The binder in this study, a nanobody, covered a patch of beta strands and the neighbouring loops and helical turns on a YceI family protein from Terriglobia. That surface mixed small nonpolar side chains with polar and charged ones.

Target sequence: MPFPNSIYRHPLLLAAVLLAPAIGSGQTGQIPTFQVIVPESKIDFHVDASVALTGVFAKWAAGLHFTTPYVQSGVLELIVQAASVKAGSSLKEGKLKGNDFFAVKENPEITFRSKKIVLTGTDAYRVDGDFTIRGLTKEESLTLNYSPDRPDEGRIRGRMVFDRRQYGMTHGIPLIKIADRVEVGVDLKIRRLSGPRPIQKKE

Starting nanobody: QVQLAESGGGLVQPGGSLRLSCSASGGKFSYATMGWYRQAPGKQRELVASINGGPDAFTNYADSVKGRFTISRDNVEKRVYLEMNNLKPEDTAVYYCNAYVRLKDYWGQGTQVTVSS

Numbering ran sequentially along each chain, without an antibody numbering scheme. At the start, the nanobody's CDR1 lay against target Arg113, CDR2 against Thr67, Gln72 and Ser73, and CDR3 across the strands bearing Ala61, His65 and Glu77. All structures and effects came from comparing computer predictions, and none was measured. Every mutation was made in the nanobody, on the running best, which at first was the starting design.

The first mutant, tyrosine 100 to glutamate in CDR3, was predicted to underperform the running best by a wide margin. Tyr100 had packed on target His65, with its backbone hydrogen bonded to Arg113. With a charged, flexible side chain replacing the ring, no reliable binding arrangement emerged.

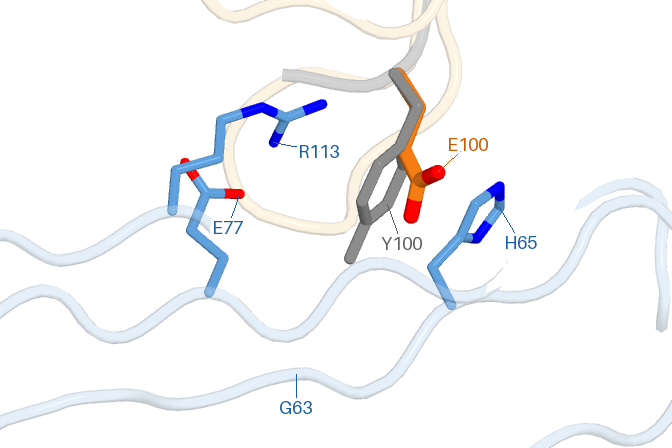
Tyrosine 100 to glutamate, laid onto the earlier pose near His65 and Arg113, with the old side chain gray, the new one orange and target residues blue. Here and below, any dashes link polar atoms that lie close in one sampled model; the text follows the consensus of the predictions, so the two can differ.

Our calculations indicated that threonine 33 to valine, in CDR1, favored complex formation, and it became the running best. Thr33 had hydrogen bonded to target Arg113, whereas the similarly shaped but nonpolar valine packed on Val75. The binder shifted, losing the Tyr100 backbone bond to Arg113 and relieving a like-charge approach between its Lys66 and target Lys201. Either the packing or that relief may have outweighed the lost bonds.

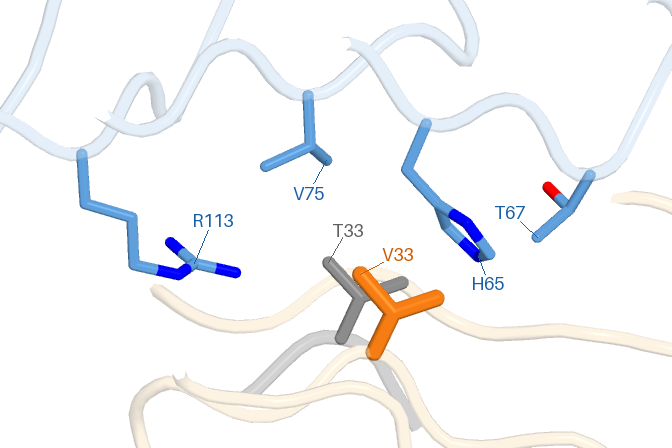
Threonine 33 to valine, with target His65, Thr67, Val75 and Arg113.

Tyrosine 31 to phenylalanine, also in CDR1, was classed as lowering predicted affinity. The backbone hydrogen bond to target Arg113 survived, but the ring no longer packed on that arginine and the binder moved. The hydroxyl, the only group removed, probably helped seat the ring.

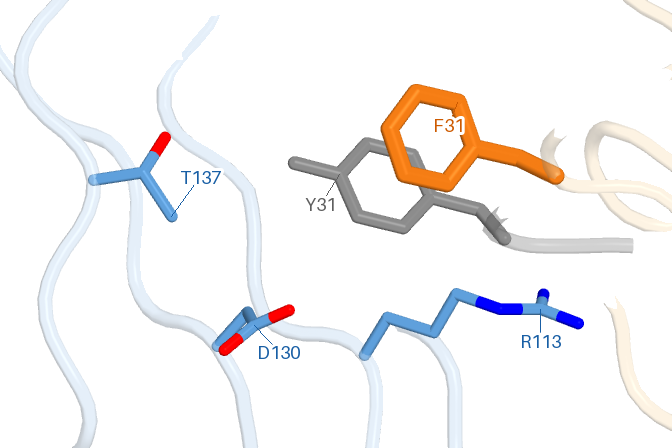
Tyrosine 31 to phenylalanine, with target Arg113, Asp130 and Thr137.

Tyrosine 100 to leucine fell far below the running best in the predictions. Where tyrosine had rested on target His65, leucine left the complex without a dependable pose. Hydrophobicity alone was apparently no substitute for tyrosine.

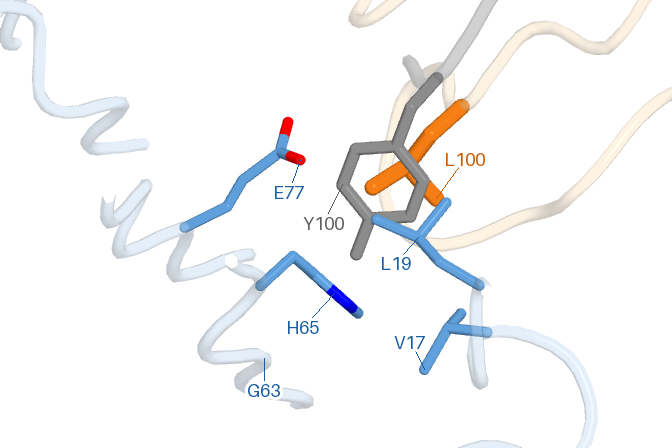
Tyrosine 100 to leucine, with target Gly63, His65 and Glu77.

The calculations found asparagine 52 to threonine, in CDR2, roughly neutral toward complex formation. Asn52 had only grazed target Thr67, Ser73 and Val75, and in a shifted pose threonine made no lasting contact. Little seemed to be at stake, and asparagine stayed.

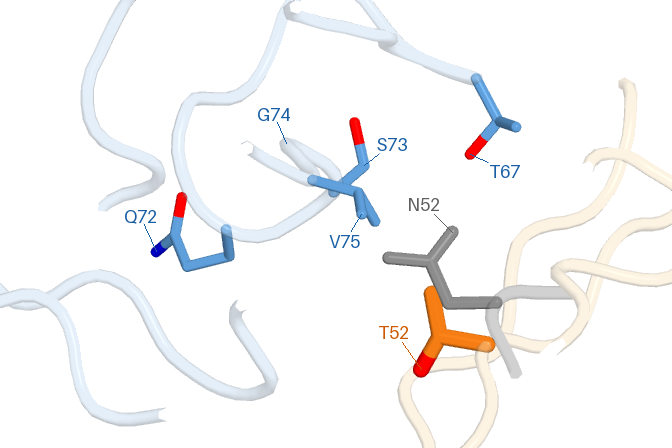
Asparagine 52 to threonine, with target Thr67, Ser73 and Val75.

A mutant combining alanine 32 to isoleucine in CDR1 with glycine 54 to phenylalanine in CDR2 was modelled as affinity-lowering. The small originals had brushed target Arg113 and Lys115, respectively, and the mutant could not be placed with confidence. Added bulk may have crowded the interface, but neither mutation could be blamed individually.

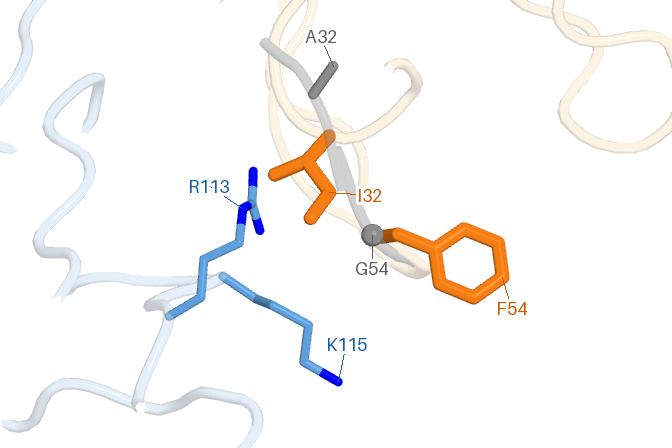
Alanine 32 to isoleucine and glycine 54 to phenylalanine, laid onto the earlier pose near target Arg113 and Lys115.

Tyrosine 100 to phenylalanine with leucine 103 to methionine, both in CDR3, was predicted to trail the running best badly. Tyr100 had covered target His65, while Leu103 had packed on Ala61, Ala62, Glu77 and Ile79 and bonded to Glu77 through its backbone. Both mutations were conservative, yet no trustworthy pose remained.

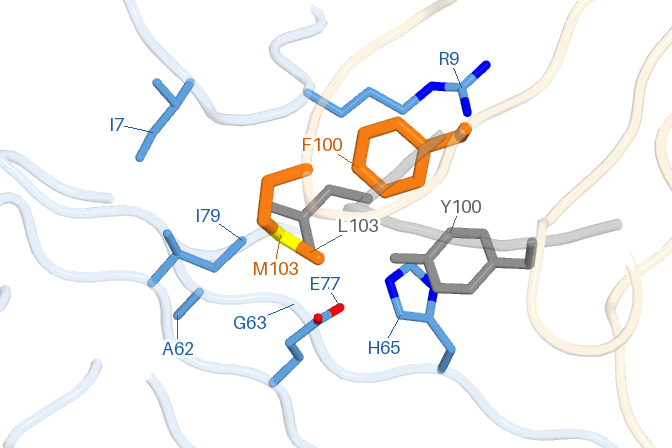
Tyrosine 100 to phenylalanine and leucine 103 to methionine, with target Ala62, His65, Glu77 and Ile79.

Our calculations indicated that tyrosine 100 to phenylalanine alone strongly disfavored complex formation. A ring was still available for target His65, but the pose was again uncertain. Losing the hydroxyl was therefore enough to explain the preceding result, leaving methionine's effect unknown.

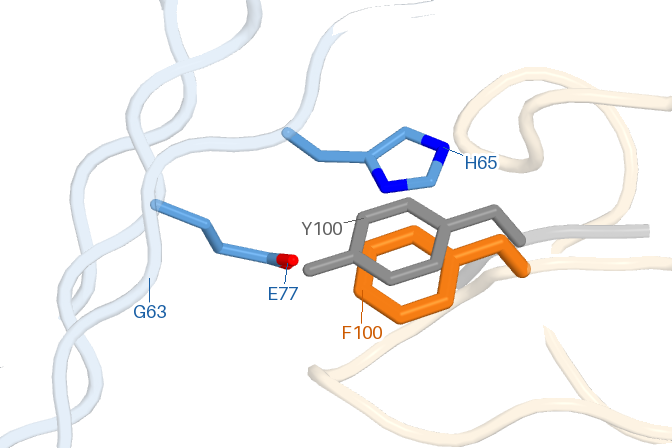
Tyrosine 100 to phenylalanine, with target Gly63, His65 and Glu77.

Tyrosine 100 to serine was classed as sharply lowering predicted affinity. Serine offered a hydroxyl without the ring that had packed on target His65, and no convincing complex formed. A hydroxyl so near the backbone presumably could not do the same work.

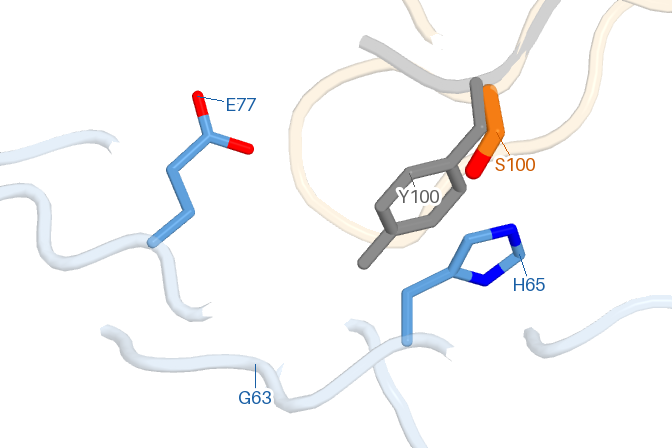
Tyrosine 100 to serine, laid onto the earlier pose near target Gly63, His65 and Glu77.

Proline 55 to aspartate in CDR2, paired with aspartate 105 to asparagine in CDR3, outperformed the running best in the predictions, and both were carried forward. Pro55 had packed on target Lys115; aspartate formed a salt bridge with it, though near the like charge of Glu139. Residue 105 went from skimming His65 to skimming both His65 and Leu18. The salt bridge was the likelier contributor, but the mutations were never separated.

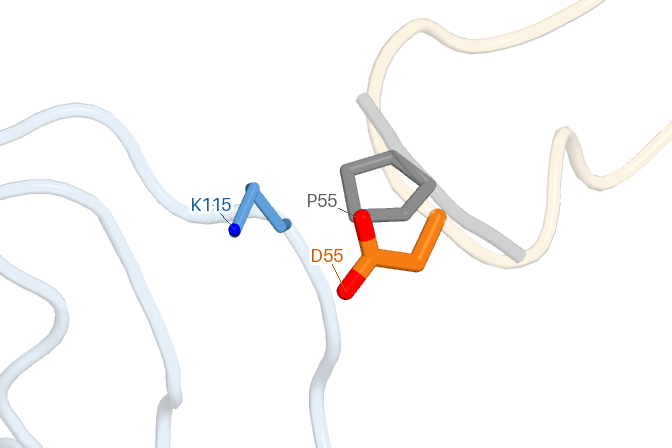
Proline 55 to aspartate, with target Lys115.

By our calculations, leucine 103 to histidine heavily disfavored complex formation. Histidine kept leucine's contacts and added packing on target Gly63 and hydrogen bonds to the backbones of Gly63 and Glu77. However, the binder shifted, and its Tyr31 lost a hydrogen bond to target Asp130. Burying a polar ring against alanines and Ile79 may have cost more than the new bonds repaid.

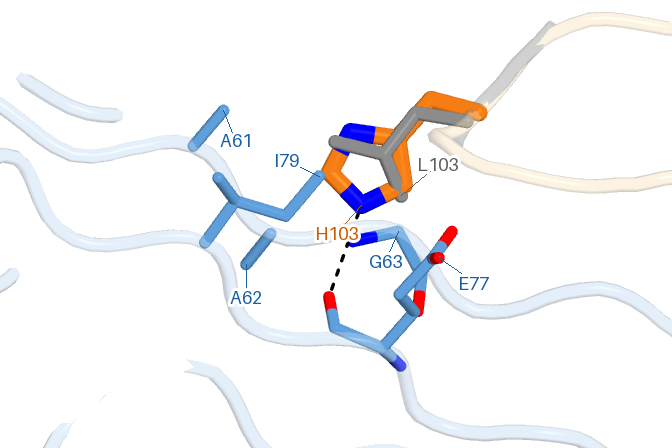
Leucine 103 to histidine, with target Ala61, Ala62, Gly63, Glu77 and Ile79.

Tyrosine 100 to threonine was modelled as strongly affinity-lowering. No settled pose replaced the one with tyrosine on target His65. Like serine, threonine probably lacked the necessary reach and flat surface.

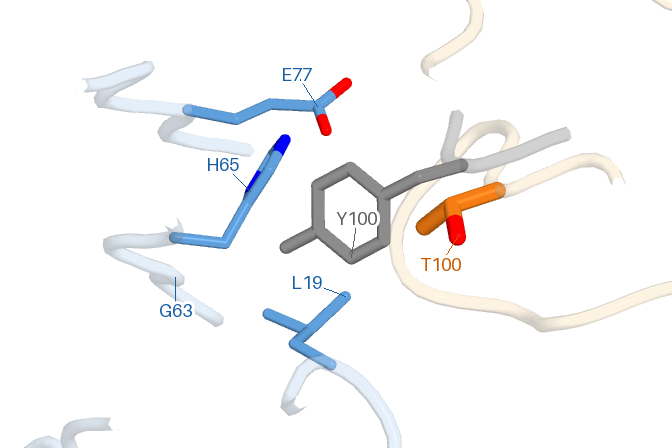
Tyrosine 100 to threonine, with target Gly63, His65 and Glu77.

Tyrosine 100 to phenylalanine, now on the background containing Asp55 and Asn105, was predicted to underperform the running best. This time the ring still packed on target His65 in a shifted pose, and the loss was plain but smaller. The contacts did not explain why the hydroxyl mattered.

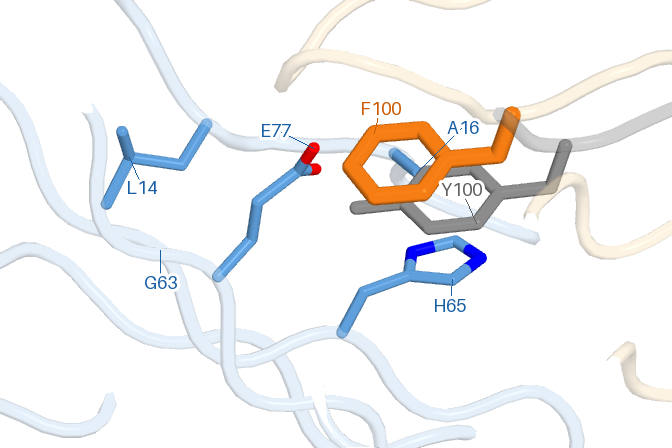
Tyrosine 100 to phenylalanine on the updated background, with target Gly63, His65 and Glu77.

The calculations showed tyrosine 100 to aspartate greatly disfavoring complex formation. As with glutamate, an acid replaced the ring on target His65, and no reliable pose was found. Repulsion from target Glu77 was conceivable, but neutral replacements had also fared poorly, pointing to the loss of tyrosine itself.

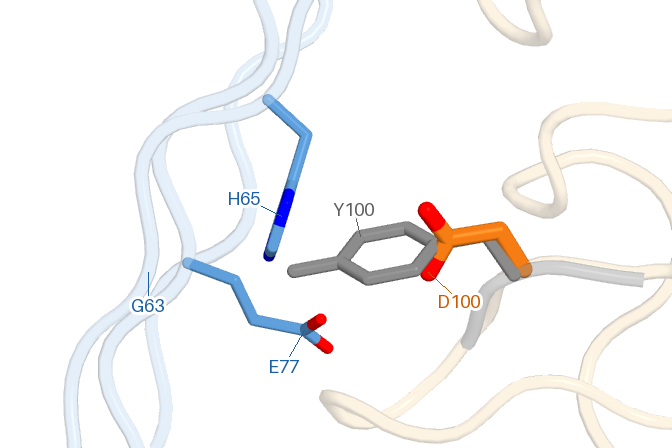
Tyrosine 100 to aspartate, with target Gly63, His65 and Glu77.

Glycine 54 to asparagine was classed as greatly enhancing predicted affinity, and it became the running best. Glycine had hardly reached target Lys115. Asparagine packed on it and hydrogen bonded to Arg113 and the backbone of Gly74. As the binder resettled, its Asp55 gained packing on Lys115, and its Phe58 and Asn60 on Thr67. A compact amide, able to donate and accept hydrogen bonds, seemed well suited to bridging these parts of the target.

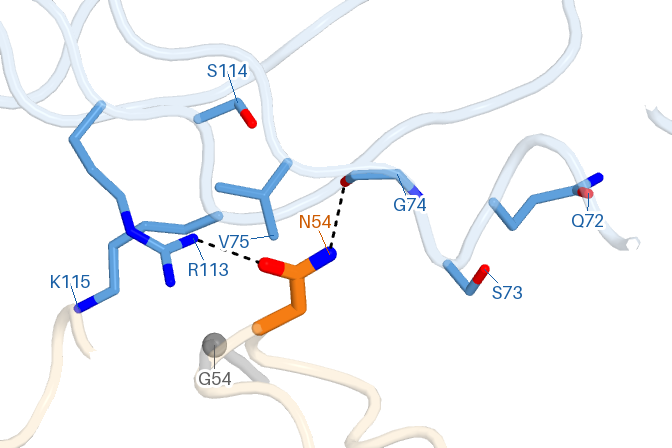
Glycine 54 to asparagine, with the old binder laid onto the new pose near target Gly74, Arg113 and Lys115.

Asparagine 54 to methionine with leucine 103 to proline was predicted to fall far short of the running best, and its pose was unresolved. Methionine lacked the amide that had bonded to target Gly74 and Arg113. Proline lacked both leucine's reach toward Ile79 and a backbone NH to offer Glu77. Either mutation could have been responsible.

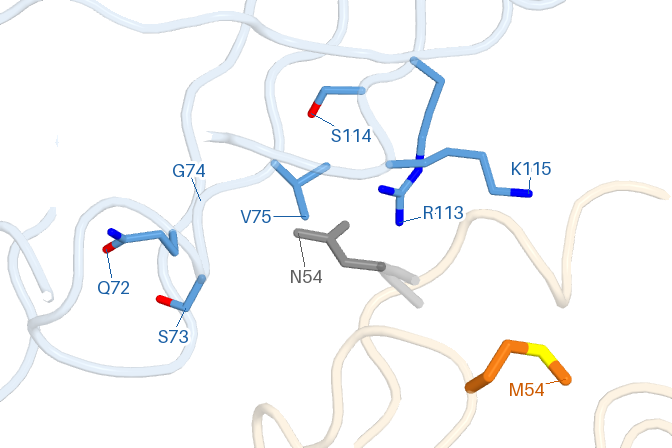
Asparagine 54 to methionine, laid onto the earlier pose near target Gly74, Arg113 and Lys115.

Our calculations indicated that phenylalanine 58 to glutamate, in CDR2, was about neutral toward complex formation, and it was not kept. The ring had packed on target Thr67, Thr68, Gln72 and Ser73; glutamate touched only Thr68. The binder shifted, its Asn52 losing a bond to the Ser73 backbone, its Asn60 moving from Thr67 to Thr68, and its Val33 gaining Thr67. This rearrangement may have compensated for the missing ring.

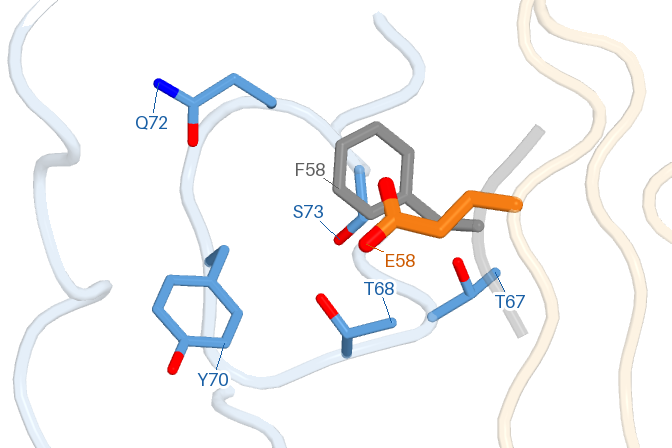
Phenylalanine 58 to glutamate, with target Thr67, Thr68, Gln72 and Ser73.

The best design overall thus carried threonine 33 to valine, glycine 54 to asparagine, proline 55 to aspartate and aspartate 105 to asparagine. It had a confidently modelled interface and was predicted to bind far better than the start.

Final nanobody: QVQLAESGGGLVQPGGSLRLSCSASGGKFSYAVMGWYRQAPGKQRELVASINGNDDAFTNYADSVKGRFTISRDNVEKRVYLEMNNLKPEDTAVYYCNAYVRLKNYWGQGTQVTVSS

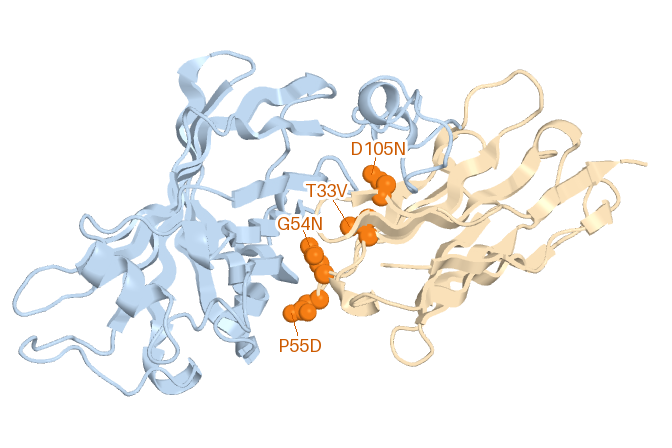
The whole final complex, target pale blue and binder pale orange, with side chains that differ from the start as orange spheres.

On this target, the predictions favored a firm CDR3 anchor, with tyrosine at binder position 100 against target His65 and nonpolar leucine at 103 over Ala61, Ala62 and Ile79. Binder Arg102 kept a salt bridge to target Glu109, although it was never varied. In CDR1 they favored Tyr31, which packed on target Arg113 and hydrogen bonded to Asp130, and a small hydrophobic valine at 33, which ended up against His65.

In CDR2 they favored asparagine at 54, linking target Gly74, Arg113 and Lys115. Aspartate at 55, supported only together with Asn105, finally held Lys115 through packing and a backbone hydrogen bond rather than a salt bridge, and still lay near Glu139. Positions 52 and 58 tolerated the one replacement tried at each. The predictions argued against every tested replacement of Tyr100, against removing the Tyr31 hydroxyl, against histidine at 103 despite its extra hydrogen bonds, and against adding hydrophobic bulk at 32 and 54 together.